# A nanobody against YunG, substitution by substitution

The surface of YunG covered by this nanobody had two main parts: a helix near the N-terminus with exposed hydrophobic side chains, and a more polar stretch offering acidic groups and backbone hydrogen bonds. The target comes from Hyphomicrobiales.

Target sequence: MTFEDEMRVLTCLTEAWSAESSSQWSPHNPAAGQCGVTAALVQDRFGGRILKTRIGSSFHYYNEIAGRRIDFTESQFDEPPDPEDRPALRDEAAADGTPAQFAALTARFDAAWRRRKQGSS

Starting nanobody: QGQLVESGGGLVQPGGSLRLSCADAGSTYPNTIMGWYRQAPGKERELVARIMKYWSTHYADFVKGRFTISRDNAKSTLYLQMNSLKPEDTAMYYCAKTVLLDNGDIYTYWGQGTRVTVSA

Predicted complex (target, then binder):
């Protein structure tokens, strides 16, 4: 995945994140509360592994693509967590949200991706 | 709008350290990915390290823990701390910023480079 690919994914995610994919979503923190469903979606579309690190009593989920760590939801934090890079299963990450939240994120991401993938602008 | 100015290069002995800086004098974009590349004479430009907004980092295999990329968003500055420098690290070092443009295109801006020479 190139820098341009990473930026395209981040842009589409930012458009896709909404109150339907996370109850913590806001215009000032659009990534909030949806790291698991985001990591699962990214793995579904672009491959690689899902990684996790402990934050308090729960986990933060992110991706590894082509051997490179990438955390598309890092912007939700005021201070970066310490990345333990522990492996996580896709279903574990997806279950961090609800099926409805995952479906909403997926539909909105795919629509945003199709608009930009066509390159008509 | 994508004016990147590198500094901090110079001549250093093997085993030495340098800290490269990249001042981003252009417009601030809400989402950016920044990185350092290098190019030795006769070779292709290669990735050294990249960083997302805060801390999601990646390093090329040849770095082997010797370099640390960071950014200071308040100062709009990207850094590369280079330790344990080797003659093989001799190259022109370039800052790169990838952004989403107003017309929907994704574009990478490059700086002019700062030279690093590692020799006895």
């Amino acid at each position: 995945m190139t820098f341009e690919d990473e930026m395209r994914v981040l842009t589409c995610l930012t458009e896709a994140w909404s109150a339907e994919s996370s109850s913590q979503w806001s215009p000032h923190n659009p990534a909030a509360g949806q790291c698991g469903v985001t990591a699962a979606l990214v793995q579904d579309r672009f491959g690689g592994r899902i990684l996790k690190t402990r934050i308090g009593s729960s986990f933060h989920y992110y991706n590894e693509i082509a051997g490179r760590r990438i955390d598309f939801t890092e912007s939700q934090f005021d201070e970066p967590p310490d990345p333990e890079d522990r492996p996580a299963l896709r279903d574990e990450a997806a279950a961090d949200g609800t099926p409805a939240q995952f479906a909403a994120l997926t539909a909105r991401f795919d629509a945003a991706w199709r608009r930009r993938k066509q390159g008509s602008s | 709008q994508g004016q990147l100015v590198e500094s901090g290069g110079g001549l250093v002995q093997p085993g030495g350290s340098l800290r490269l800086s990249c001042a981003d004098a252009g417009s601030t974009y809400p989402n950016t990915i920044m990185g350092w590349y290098r190019q030795a004479p006769g070779k292709e430009r290669e990735l050294v390290a990249r960083i997302m907004k805060y801390w999601s980092t990646h390093y090329a295999d040849f770095v082997k823990g010797r370099f640390t990329i960071s950014r200071d968003n308040a100062k709009s500055t990207l850094y590369l701390q280079m330790n344990s420098l080797k003659p093989e690290d001799t190259a022109m070092y370039y800052c790169a910023k990838t952004v989403l443009l107003d017309n929907g295109d994704i574009y990478t801006y490059w700086g002019q480079g700062t030279r690093v020479t590692v020799s006895a």

All structures and effects described here were computed predictions, untested by experiment. Residues are numbered sequentially along each chain, not by an antibody scheme. Each step was compared with the parent, the best design up to that point.

## 1. G35S

Binder G35, in CDR1, only grazed target F3. The predicted effect of G35S on binding was neutral, and the parent was kept. Serine stayed just as marginal to F3, so its hydroxyl probably had little to offer.

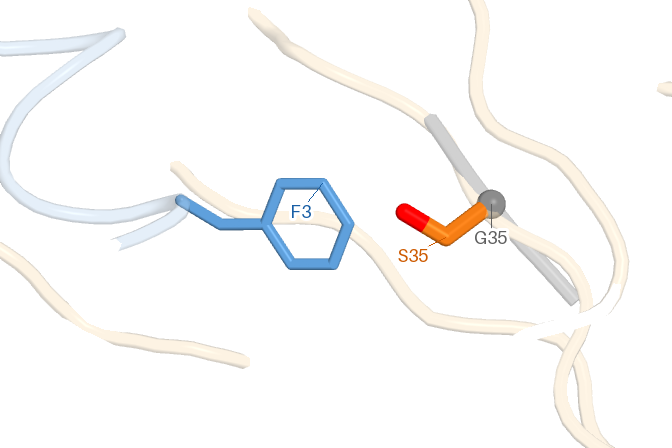
G35S near target F3, with the old side chain gray, the new one orange and target residues blue. These views use one predicted model apiece and draw its polar contacts as dashes; some don't hold up in repeat predictions, and the text doesn't count them.

## 2. T57W

Binder T57, in CDR2, lay just within reach of target R69. Introduced into the parent, T57W produced no net change in predicted binding and was set aside. Even tryptophan hardly reached R69, and new hydrogen bonds from binder K53 and Y54 to the target F77 backbone brought no evident benefit.

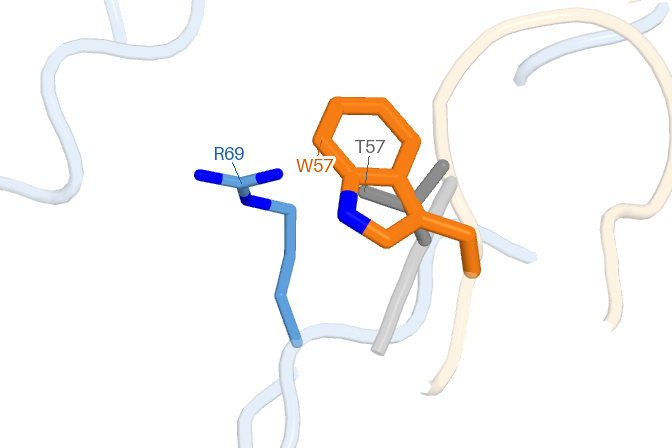
T57W near target R69.

## 3. D102L

Binder D102, in CDR3, had no lasting contact with the target. Carrying D102L, the binder was greatly improved in predicted binding and became the parent. Leucine rested against target P27 and P30, and the pose shifted, bringing the binder's own P30 against target H28 and P30. Proline rings present nonpolar surfaces, which probably suited leucine better than a carboxylate that is costly to strip of water.

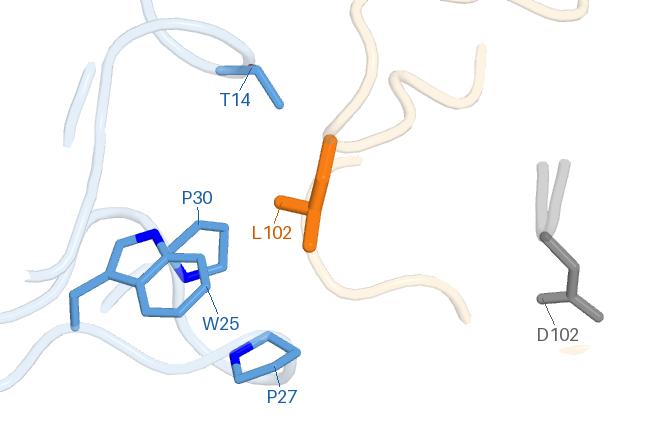
D102L with target T14, W25, P27 and P30, the old binder laid onto the new pose.

## 4. L100K

Binder L100, in CDR3, lay against target L10, T11 and T14. Given L100K, the model expected greatly diminished binding, so leucine stayed. The variant could not be placed reliably on the target. A plausible cause was the cost of burying a charge against this uncharged patch of helix.

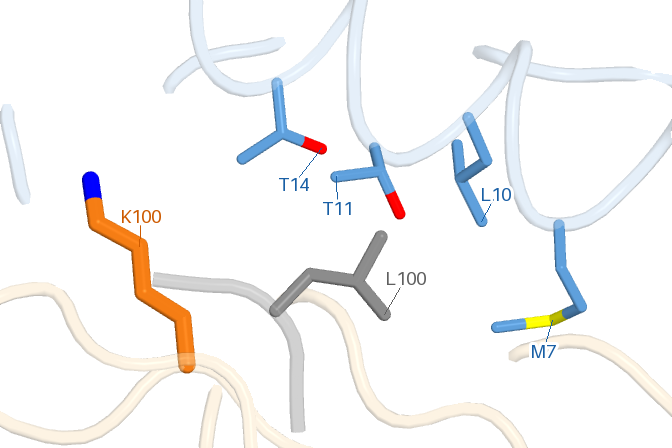
L100K laid onto the parent's pose, with target M7, L10, T11 and T14.

## 5. N31I

Binder N31, in CDR1, formed a hydrogen bond with target T14. In this model, N31I appeared to leave the binder better at binding, and it was carried forward. Isoleucine contacted target L10 and P30, suggesting that a hydrophobic bridge between helix and loop was worth more than the hydrogen bond.

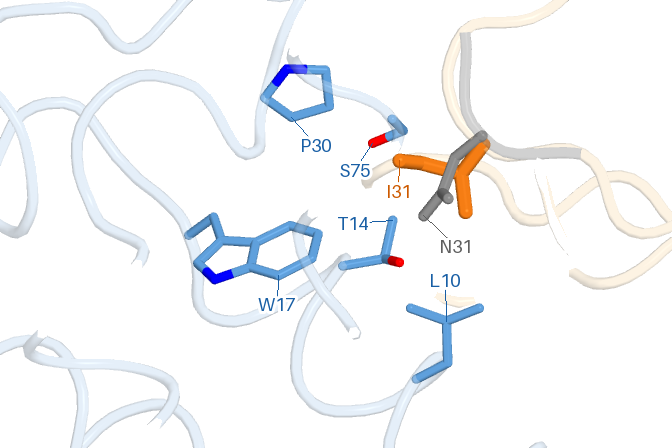
N31I with target L10, T14, W17 and P30.

## 6. L101Y

Binder L101, in CDR3, only brushed target T14. The L101Y variant was predicted to be on par with the parent and was not kept. Tyrosine engaged T14 no more closely, so this side chain probably lay largely outside the interface.

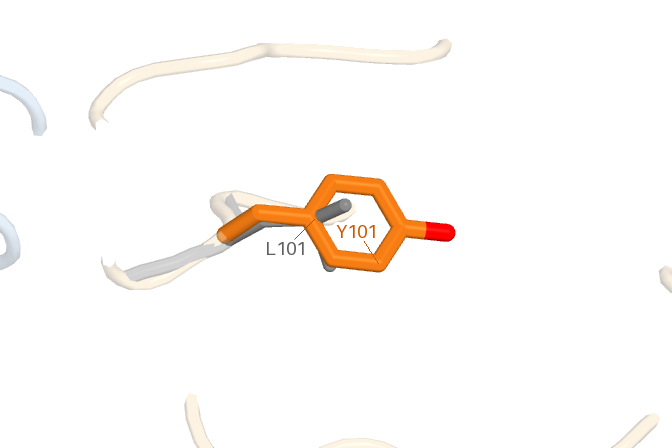
L101Y, with no target residue close enough to be drawn.

## 7. I33V and W55Y

Binder I33, in CDR1, touched target M7 and L10. Binder W55, in CDR2, lay against target R69, D71, P81 and P83 and hydrogen-bonded to D71 and E74. The predicted effect of I33V with W55Y was favorable, and both entered the parent.

Valine retained only M7, while tyrosine preserved most of tryptophan's contacts and also leaned on E74. Binder T98 gained contact with target M7. The smaller residues may have let the surfaces settle together, but neither could be credited alone.

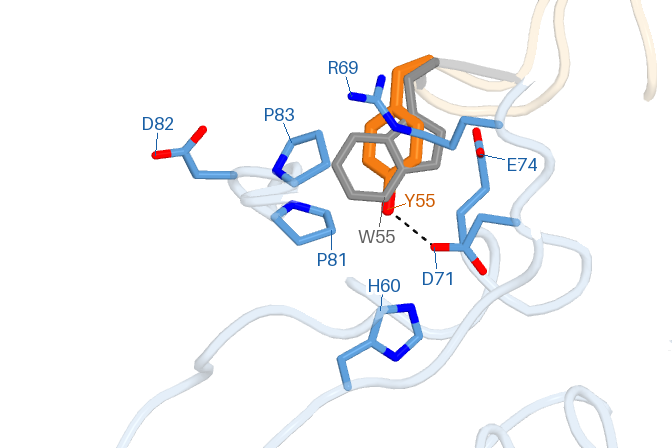
W55Y with target R69, D71, E74, P81 and P83.

## 8. Y54N

Binder Y54, in CDR2, nestled among target E74, F77, E79 and P80, with hydrogen bonds to the backbone of F77, D78 and E79. Introduced into the parent, Y54N produced a large loss in predicted binding and was dropped. No dependable pose emerged. Asparagine can form hydrogen bonds, but probably lacked the reach and broad ring needed to engage this loop.

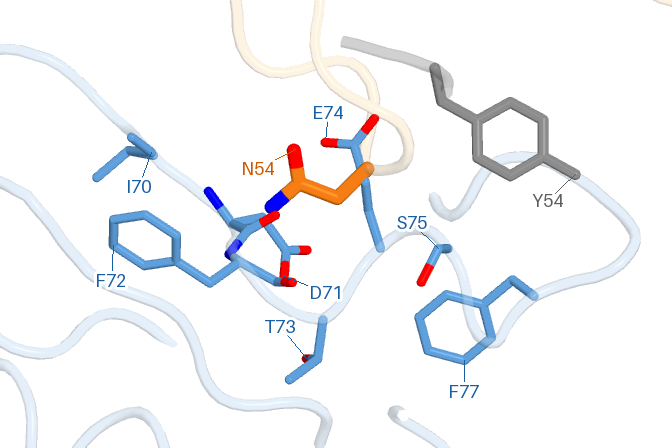
Y54N laid onto the parent's pose, with target D71, E74, S75 and F77.

## 9. L100F

Binder L100 still covered target L10, T11 and T14. Carrying L100F, the binder was essentially unchanged in predicted binding, and leucine remained. Phenylalanine held the same contacts and added target M7. Set beside L100K, this suggested that hydrophobic character mattered more here than extra size.

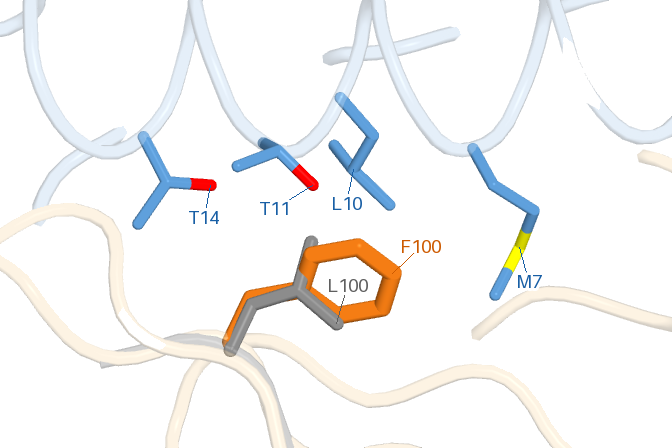
L100F with target M7, L10, T11 and T14.

## 10. Y55T and H58E

Binder Y55 contacted target R69, D71, E74, P81 and P83. Binder H58, also in CDR2, touched target T2 and F3 and hydrogen-bonded to E6 and R68. Given Y55T with H58E, the model expected diminished binding, and neither was kept.

Threonine made only a hydrogen bond to E74, glutamate touched only F3, and binder R50 lost its salt bridge to target E6. Removing the ring, placing an acid near E6, or both could have been responsible.

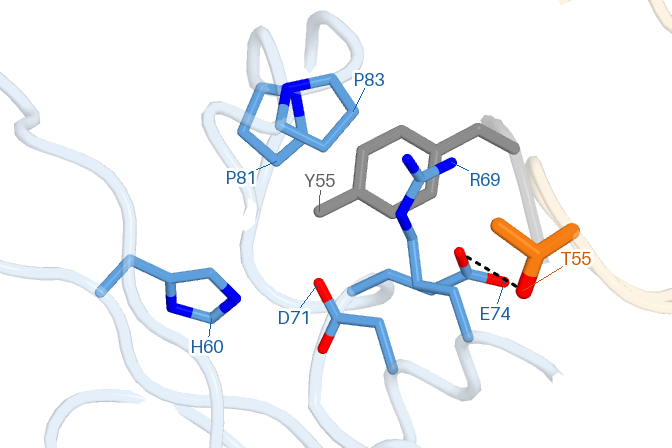
Y55T with target R69, D71, E74, P81 and P83.

## 11. P30T and S56N

Binder P30, in CDR1, sat against target H28 and P30. Binder S56, in CDR2, touched target I70 and hydrogen-bonded to E74 and the D71 backbone. In this model, P30T with S56N appeared to leave the binder far worse at binding, so the parent stood.

Threonine found no stable partner. Asparagine kept the D71 bond but lost those to E74, while binder M52 parted from target I70, F72 and E74. Two patches were disturbed, and either substitution might have driven the loss.

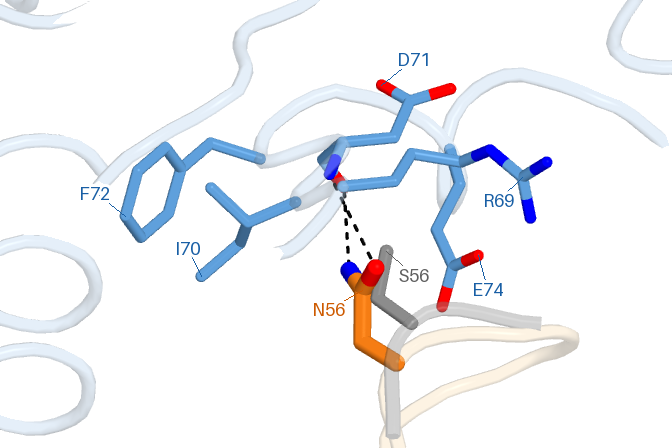
S56N with target I70, D71, F72 and E74.

## 12. R50K

Binder R50, in CDR2, lay against target F3 and formed a salt bridge with E6. With R50K, predicted binding was about level with the parent, which was retained. Lysine touched target F3 and M7 without the bridge, suggesting that this ion pair was dispensable or offset by the new contact.

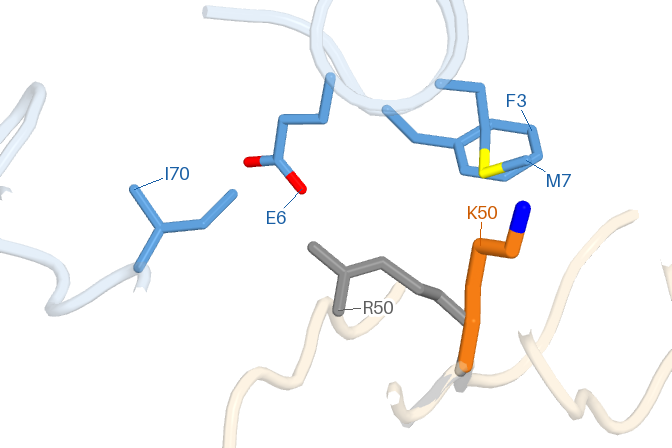
R50K with target F3, E6, M7 and I70.

## 13. S56T

Binder S56 touched target I70 and hydrogen-bonded to D71 and E74. The computed effect of S56T on binding was neutral, and serine stayed. Threonine reproduced these interactions, probably because it also carries a hydroxyl close to the backbone.

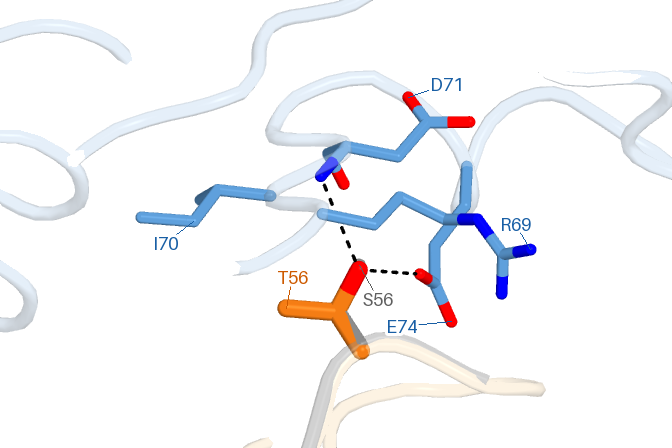
S56T with target R69, I70, D71 and E74.

## 14. I106E

Binder I106, in CDR3, rested on target T11. Introduced into the parent, I106E produced no net change in modelled binding and was not adopted. Glutamate only skimmed target M7 and T11, so its charge could probably remain in water at the interface edge.

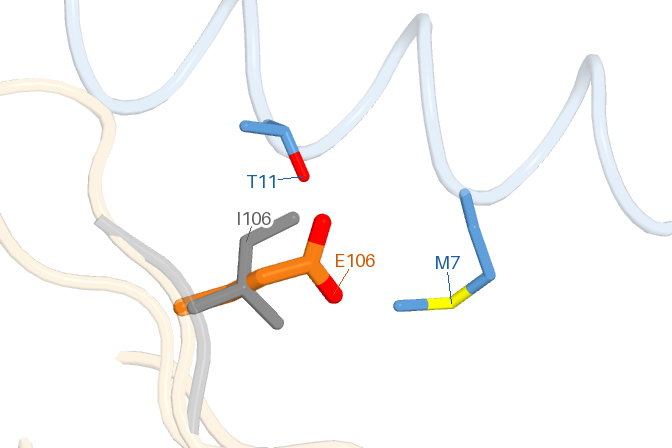
I106E with target M7 and T11.

## 15. I106Q

The same binder isoleucine, beside target T11, was next replaced by glutamine. Carrying I106Q, the binder was unchanged in predicted binding, and the parent stayed. Glutamine hydrogen-bonded to T11, apparently an even trade for the nonpolar contact at a permissive position.

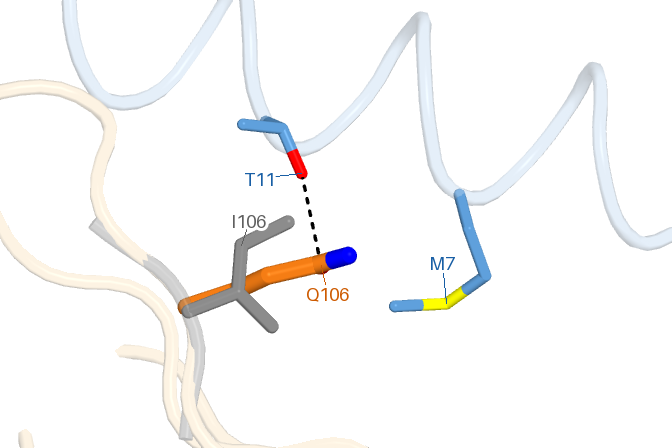
I106Q with target M7 and T11.

## 16. Y55G and L100I

Binder Y55 spanned target R69, D71, E74, P81 and P83, while binder L100 met target L10, T11 and T14. Given Y55G with L100I, the model expected weaker binding, and the pair was discarded. Isoleucine preserved leucine's contacts, whereas glycine scarcely reached E74. The missing ring was the likelier cause, although neither substitution was tested alone.

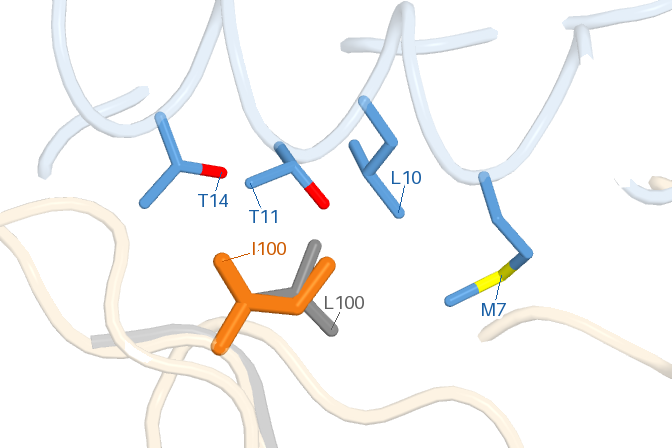
L100I with target M7, L10, T11 and T14.

## 17. G104N

Binder G104, in CDR3, hydrogen-bonded through its backbone to target R116. In this model, G104N appeared to leave the binder worse at binding, so glycine remained. Asparagine kept that bond and added others to target E15 and R116, so local contacts did not explain the result. Binder I31, H58 and T98 lost touch with target T14, R68 and M7, respectively, perhaps reflecting a poorer overall fit.

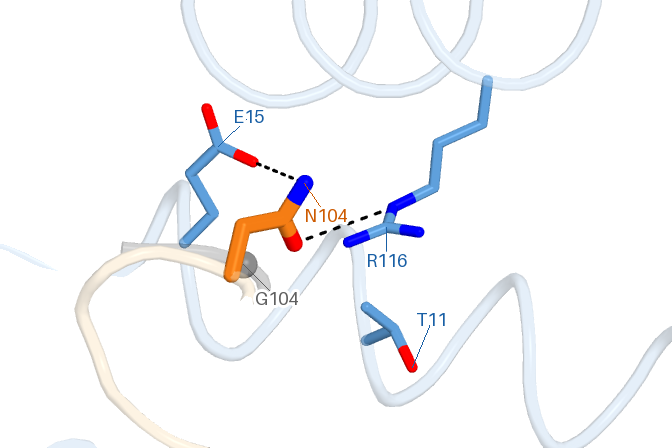
G104N with target T11, E15 and R116.

## What YunG wanted from a binder

The best design was the parent from step 7. It carried N31I, I33V, W55Y and D102L, had a confidently modelled interface, and was predicted to bind far better than the start.

Final sequence: QGQLVESGGGLVQPGGSLRLSCADAGSTYPITVMGWYRQAPGKERELVARIMKYYSTHYADFVKGRFTISRDNAKSTLYLQMNSLKPEDTAMYYCAKTVLLLNGDIYTYWGQGTRVTVSA

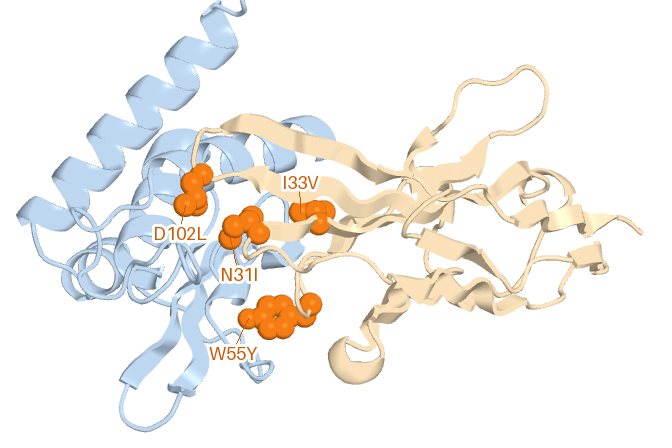
The final complex, with the target pale blue, the binder pale orange and side chains differing from the start as orange spheres.

Along the target's N-terminal helix and the proline-bearing loop after it, the predictions favored hydrophobic binder residues: isoleucine at 31, leucine or phenylalanine at 100, and leucine at 102. Against target R69 to P83, they favored tyrosine at binder position 54. Paired substitutions also pointed, less certainly, to proline at binder position 30, an aromatic ring at 55, a small hydroxyl side chain at 56 and histidine at 58.

Binder positions 35, 50, 57, 101 and 106 tolerated the substitutions tried, without predicted gain. The predictions argued against lysine at 100, aspartate at 102, shortening Y54 to asparagine, and replacing G104 with asparagine, even though that last change added hydrogen bonds.